# Shaping a minibinder for mouse GIMAP8

The target is the AIG1-type G domain of mouse GTPase IMAP family member 8 (GIMAP8). The binding site is mostly helical, with contributions from strand and loop residues, and it mixes hydrophobic side chains with charged ones.

Target sequence: TSTLRLLLLGKQGAGKSATGNTILGKAVFESKFSDHMVTDRCQSESVSVRGKQVIVIDTPDLFSSLSCSEVRQQNLKQCLELLADDHCVLLLVTPIGHYTEEDRETIEGIWGKIGPKAYRHMIVVFTREDELDEDSLWNYIESKESLKELIKNIGSRRCCTFNNKADKKQRELQVFKLLDAIELLMMESPEPYFEPLKMESS

The starting design is an 86-residue minibinder: MSRLSRIFYRASIYMEERLPHREVYRYMNYYLELRLLGFFDDDDLDDDEILEKIEEAFEYLKKKYGKKFKRYEREFRKFLKEYRRR

Predicted complex (target, then binder):
């Protein structure tokens, strides 16, 4: 089967639902999901793009130190159950300009729970609400040690920006560029799907 | 992925080992722009046609981005010398 699964990661408020809606081209992950992400609920929606079924999976917060460890582990197990033998890409959604200790803990939590080889399936989507040129993005990234470390581990070829409040034409272009980055990521992997998540690190 | 696209992609891996992350990101934007414009759509190119298409892509990028692209052309040509595709 030619199905691509995009797992949205990131804290509530980072633009995760809006990014999912932009990818899908429809508003399905908005306010009702944000009210219920504290529980054990994952939500998936699909769209057909480039002859592939693209399933976008919005998740509860998996990696915040503010959540109980047992709840985080249960949420991770539920997300792993949504993954199939299809290609899986982890989309880490993080806001530009509002980097907090909570964002750093989320990034570090991802590495601690999934393992460093999981980063080979990761793309970072930096969300913004205004125009940001390339130099401003990199000045921001270079101002934060944890972001520099993240980029060192995943590579700058795995970074995208989304302005979810841009017009429809710009949003479509952002999605087109993201899909190209995903295609390139899948060609780099000797295994087209992310087996370690499916095996629960047994 | 076409043969030409794969060559440009492999150049990005070569550059990632040698250039700062900011500059590799800019190269990837050039690469994705070429993909959007269809530079990589033809999959039946022989070696000479591949070289001609590389020069066409460089001419486009030099015309549009000028000096900002010149460093990447230099690094790409170093990559090509190491890449044994004949």
């Amino acid at each position: 089967t030619s199905t691509l699964r995009l797992l949205l990661l990131g804290k509530q408020g980072a633009g995760k639902s809006a990014t999912g809606n932009t990818i899908l081209g429809k508003a399905v992950f908005e306010s009702k999901f944000s009210d219920h992400m504290v529980t054990d609920r994952c939500q998936s929606e699909s769209v057909s793009v480039r002859g592939k079924q693209v399933i976008v999976i919005d998740t509860p917060d998996l990696f915040s130190s503010l959540s109980c460890s047992e709840v985080r582990q249960q949420n991770l197990k539920q997300c792993l159950e949504l993954l199939a033998d299809d290609h899986c890409v982890l989309l880490l959604v993080t806001p530009i300009g509002h980097y907090t200790e909570e964002d750093r803990e989320t990034i570090e939590g991802i590495w601690g729970k999934i393992g460093p080889k999981a980063y080979r399936h990761m793309i970072v989507v930096f969300t913004r609400e205004d125009e940001l040129d390339e130099d401003s993005l990199w000045n921001y990234i270079e101002s934060k040690e944890s972001l520099k470390e993240l980029i060192k581990n995943i590579g700058s070829r795995r970074c995208c920006t989304f302005n979810n409040k841009a017009d429809k034409k710009q949003r479509e272009l952002q999605v087109f560029k993201l899909l190209d980055a995903i295609e390139l990521l899948m060609m780099e992997s000797p295994e087209p799907y992310f087996e370690p998540l499916k095996m629960e690190s047994s | 992925m076409s043969r030409l696209s794969r060559i440009f992609y492999r150049a990005s891996i070569y550059m990632e080992e040698r250039l700062p992350h900011r500059e590799v990101y800019r190269y990837m934007n050039y690469y994705l722009e070429l993909r959007l414009l269809g530079f990589f759509d033809d999959d039946d190119l022989d070696d000479d046609e591949i070289l001609e298409k590389i020069e066409e892509a460089f001419e486009y990028l030099k015309k549009k981005y000028g000096k900002k692209f010149k460093r990447y052309e230099r690094e790409f040509r170093k990559f090509l010398k190491e890449y044994r595709r004949r």

All structures and outcomes here come from computational prediction, and none was measured. Each variant is compared with the working design, meaning the best design so far. Mutations are always in the binder.

## 1. Arg22 to His

Arg22, on the binder's second helix, forms salt bridges with the target's Asp135 and Glu142, hydrogen bonds to Asn139 and lies against Trp138. With histidine in its place, the modelled interface deteriorates, so arginine stays.

His22 keeps only the Trp138 contact. It is probably too short, and too rarely charged, to engage the acidic residues that arginine reaches.

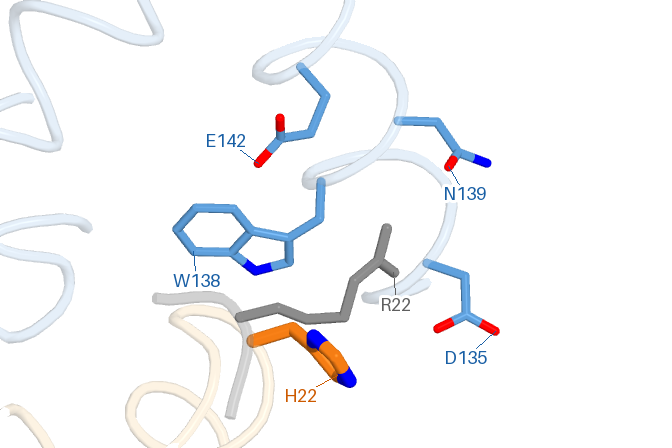
Arg22 to His, with the old side chain in gray, the new one in orange, and target residues Asp135, Trp138, Asn139 and Glu142 in blue. Each close-up shows one of several predicted models, with close polar atoms joined by dashes; the discussion ignores those that don't recur across predictions.

## 2. His21 to Trp

Next door, the binder's His21 nestles against the target's Trp138, Ile151 and Ser156, with a backbone hydrogen bond to that serine. The tryptophan variant scores far below the working design and is dropped.

The prediction cannot place this variant reliably, so there are no new contacts to interpret. One possibility is that the larger ring does not fit the space histidine occupies.

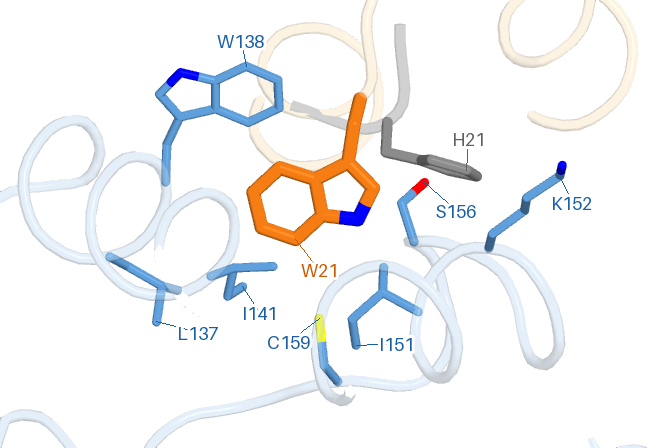
His21 to Trp, among target residues including Trp138, Ile151 and Ser156.

## 3. Leu36 to Gln

Farther along the second helix, Leu36 rests on the target's Leu173 and Phe176. Swapping it for glutamine leaves the modelled interface about level, and the working design keeps leucine.

Gln36 only grazes the target's Leu173, Phe176, Lys177 and Asp180. Since loosening this hydrophobic contact costs so little, it probably contributes little to predicted binding.

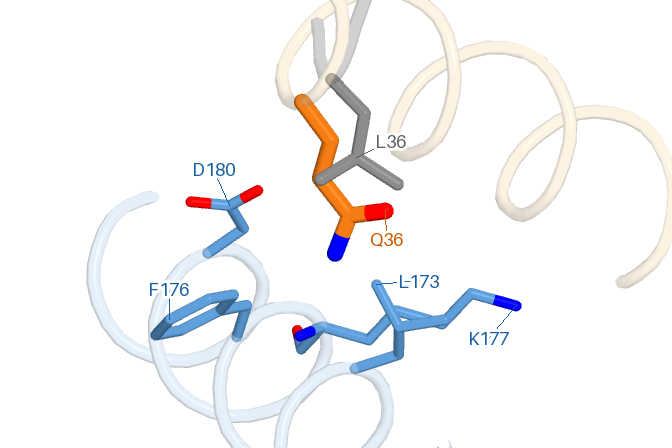
Leu36 to Gln, with the target's Leu173, Phe176, Lys177 and Asp180.

## 4. Leu32 to Phe

One helical turn back, Leu32 makes only glancing contact with the target's Lys177, Asp180 and Leu184. With phenylalanine, the modelled interface improves, and Phe32 joins the working design.

The ring settles against Lys177 and Asp180. Even charged residues offer carbon atoms for packing, and the larger side chain appears to fill a gap that leucine leaves open.

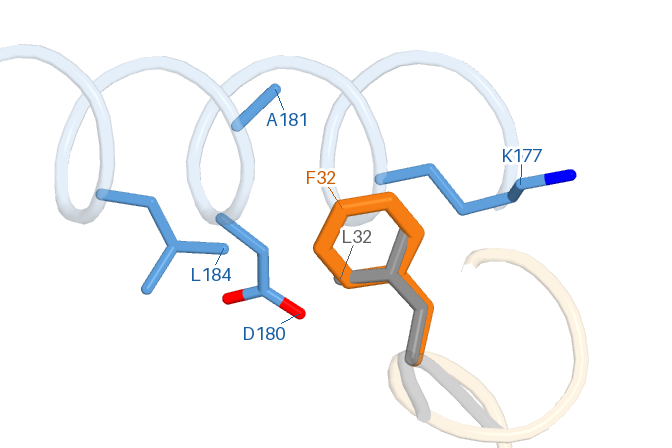
Leu32 to Phe, beside the target's Lys177, Asp180, Ala181 and Leu184.

## 5. Asp46 to Ser

Asp46 lies in a binder loop and has no lasting contact with the target. The serine variant scores about the same as the working design and is not carried forward.

Ser46 finds no steady partner either, which is consistent with a position outside the interface where losing a charge hardly matters.

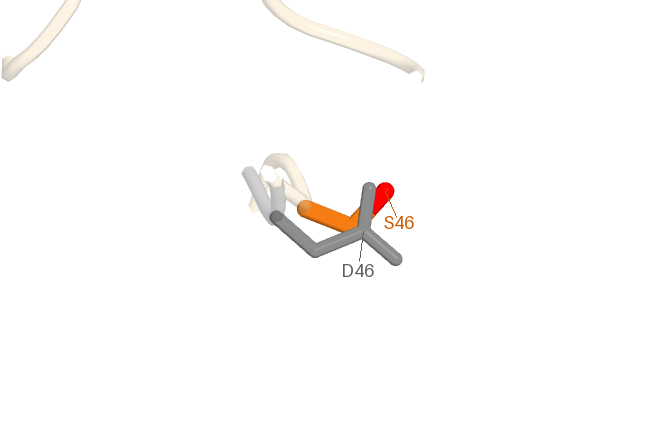
Asp46 to Ser, with no target residue near enough to be drawn.

## 6. Tyr9 to Trp

On the binder's first helix, Tyr9 hydrogen bonds to the target's Arg157 and Glu188 while leaning on Leu184, Met187 and Glu188. Tryptophan scores above tyrosine here and is adopted.

Trp9 keeps the same packing partners and a hydrogen bond to Glu188, but gives up the bond to Arg157. Its broader ring may cover this patch more fully, outweighing the lost polar contact.

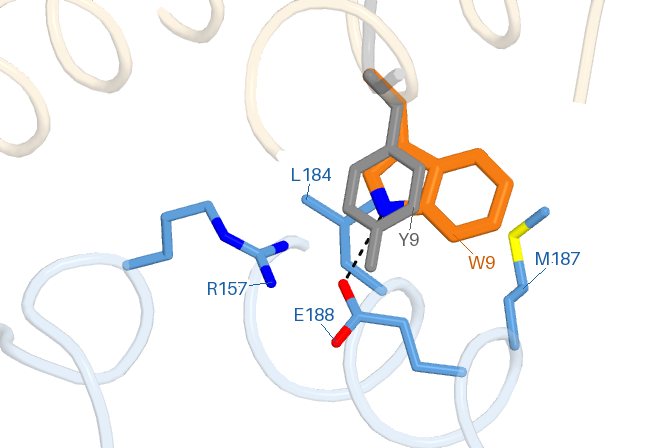
Tyr9 to Trp, with the target's Arg157, Leu184, Met187 and Glu188.

## 7. Trp9 to Leu

Leucine now replaces Trp9, which spans the target's Leu184, Met187 and Glu188. The modelled interface deteriorates, and tryptophan is retained.

Leu9 still meets Leu184 and Met187 but neither packs against Glu188 nor hydrogen bonds to it. A new salt bridge from the binder's Arg6 to the target's Glu183 does not make up the difference. Hydrophobicity alone seems insufficient at position 9.

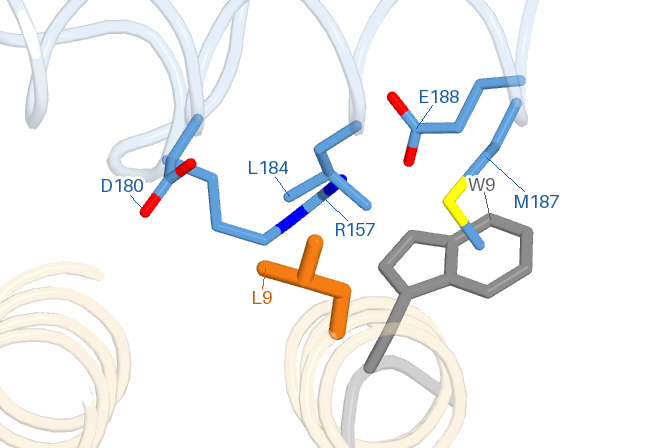
Trp9 to Leu, near the target's Arg157, Asp180, Leu184, Met187 and Glu188.

## 8. Arg6 to Leu

Arg6, also on the first helix, just brushes the target's Met187. The leucine variant scores slightly below the working design, so Arg6 remains.

Leucine could suit a methionine neighbour, but its contact with Met187 is just as faint. The contacts do not explain the small decline.

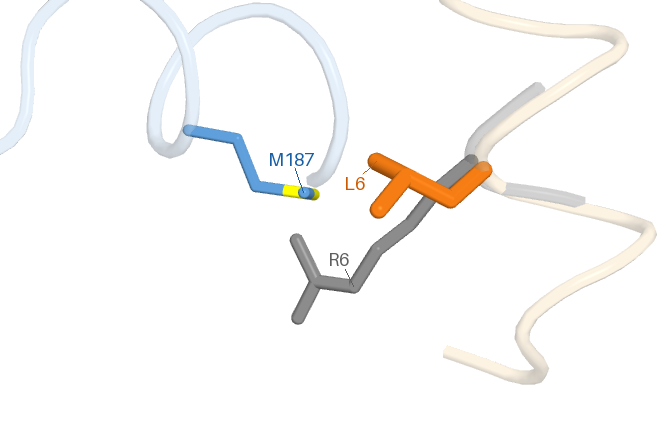
Arg6 to Leu, next to the target's Met187.

## 9. Arg35 to Phe

On the second helix, Arg35 lies against the target's Asp180 and forms a salt bridge with it, but also sits near the positive charge of the target's Arg50. When it becomes phenylalanine, the modelled interface deteriorates, and the mutation is discarded.

Phe35 contacts the target's Phe176 and Asp180, while the binder's Trp9 loses its packing against Met187 and Glu188. Removing the like-charge pairing apparently does not repay the lost salt bridge and the disturbance elsewhere.

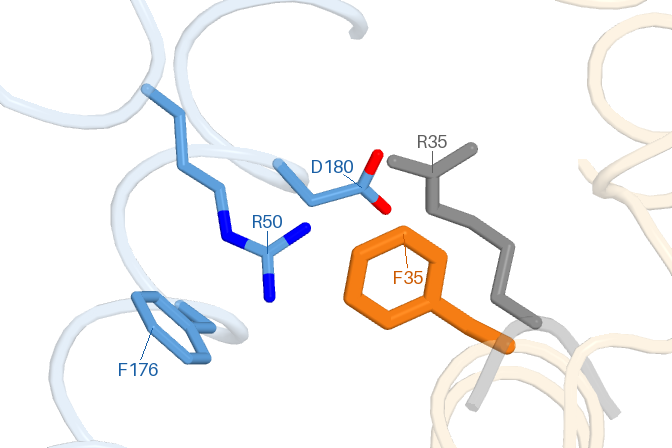
Arg35 to Phe, with the target's Arg50, Phe176 and Asp180.

## 10. His21 to Thr

This variant puts threonine in place of His21, whose ring sits among the target's Trp138, Ile151 and Ser156. The modelled interface deteriorates sharply, so histidine stays.

Thr21 preserves the backbone hydrogen bond to Ser156 but loses the packing. Taken with the tryptophan result, this suggests a space with a narrow size preference, which threonine underfills and tryptophan may overfill.

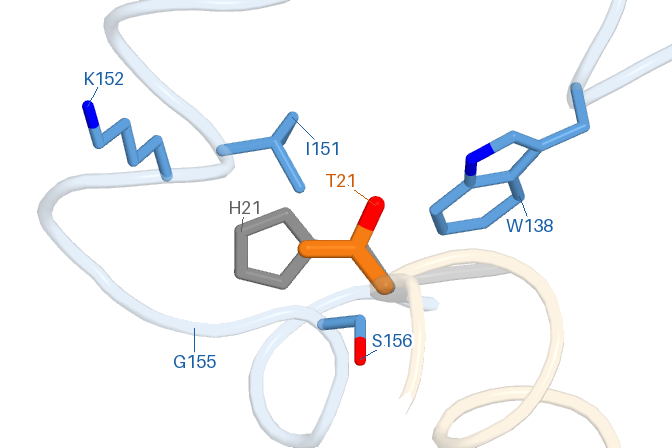
His21 to Thr, among the target's Trp138, Ile151, Lys152, Gly155 and Ser156.

## 11. Asn29 to Gln

Asn29, midway along the second helix, hydrogen bonds to the target's Glu134. Glutamine offers the same amide on a side chain one carbon longer. The variant scores slightly above the working design and replaces it.

Gln29 bonds to the target's Lys177 instead, and the binder's Arg26 loses its salt bridge to the target's Asp135. The extra reach may allow a better-placed hydrogen bond, though the net gain is small.

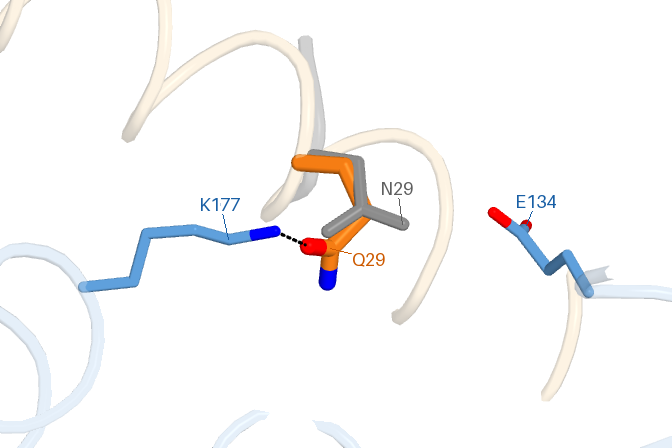
Asn29 to Gln, with the target's Glu134 and Lys177.

## 12. Trp9 to Tyr

With Gln29 in place, position 9 returns to tyrosine. The outgoing tryptophan covers the target's Leu184, Met187 and Glu188 and hydrogen bonds to the glutamate. This reversal scores below the working design, which keeps Trp9.

Tyr9 has those same contacts and regains its hydrogen bond to the target's Arg157, although some contacts elsewhere are lost. Tryptophan has now outscored tyrosine in two backgrounds, suggesting that ring area matters more here than an extra hydrogen bond.

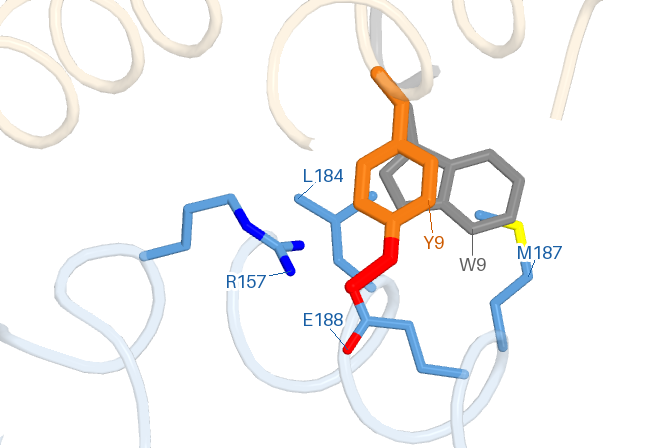
Trp9 to Tyr, beside the target's Arg157, Leu184, Met187 and Glu188.

## 13. Tyr31 to Arg

Tyr31, on the second helix, leans on the target's Leu184. With arginine there, the modelled interface improves, and the mutation is carried forward.

Arg31 maintains the Leu184 contact and adds a salt bridge to the target's Asp180. The neighbouring Phe32 also picks up the target's Leu173 and Phe176 while leaving Ala181. Arginine probably suits this spot because its carbon chain can lie against leucine while its charged tip reaches aspartate.

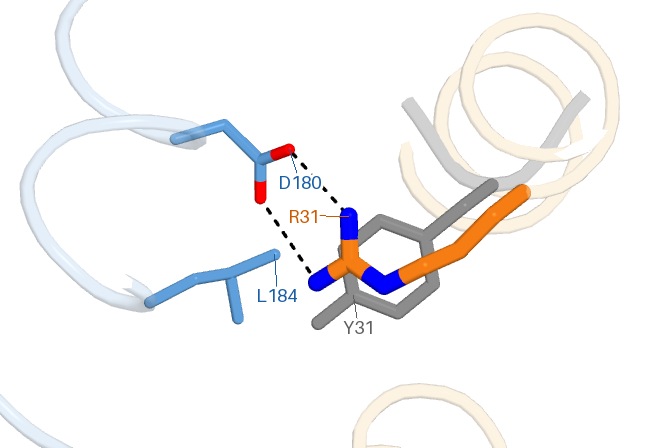
Tyr31 to Arg, with the target's Asp180 and Leu184.

## 14. Ile13 to Glu

Ile13, on the first helix, rests against the target's Glu188. The glutamate variant scores below the working design and is set aside.

Glu13 brings a negative charge close to Glu188, and the binder's Trp9 loses its hydrogen bond to that residue. Repulsion between the carboxylates is the likely cause.

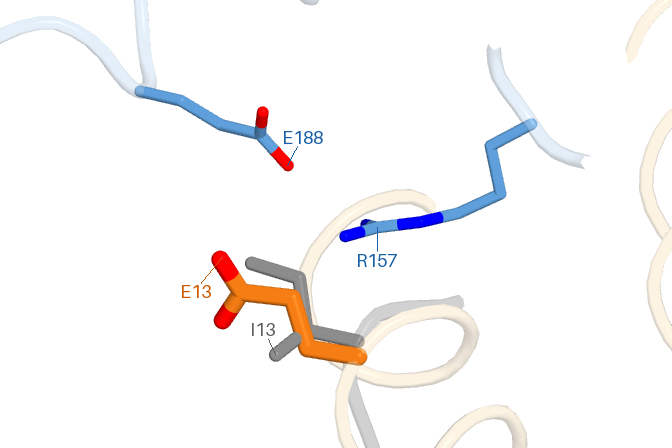
Ile13 to Glu, near the target's Arg157 and Glu188.

## The final design

The best design carries Tyr9 to Trp, Asn29 to Gln, Tyr31 to Arg and Leu32 to Phe. It scores far above the starting design, and its interface is predicted with confidence.

Final sequence: MSRLSRIFWRASIYMEERLPHREVYRYMQYRFELRLLGFFDDDDLDDDEILEKIEEAFEYLKKKYGKKFKRYEREFRKFLKEYRRR

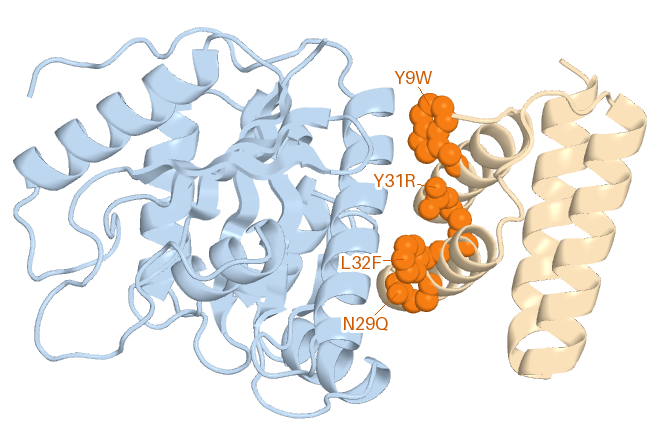
The whole final complex, with the target in pale blue, the binder in pale orange and the side chains that differ from the start as orange spheres.

## What this target wants from a binder

Around the target's Trp138, the predictions favor a snug histidine at binder position 21 and an arginine at 22 that reaches the target's Asp135 and Glu142. The binder's Tyr25 also packs here, and its Glu16 pairs with the target's Arg157, though neither was varied.

Along the target helix bearing Lys177 and Asp180, they favor arginines at binder positions 31 and 35 for salt bridges, phenylalanine at 32 for packing and, more mildly, glutamine at 29 for a hydrogen bond. Over the target's Leu184, Met187 and Glu188, they prefer a broad ring that can donate a hydrogen bond, with tryptophan the best tried at binder position 9.

The predictions argue against resizing the binder's His21, shrinking Trp9, giving up the salt bridges of Arg22 or Arg35, or placing a negative charge beside the target's Glu188. Binder positions 36 and 46 appear more forgiving, at least for the polar replacements tried.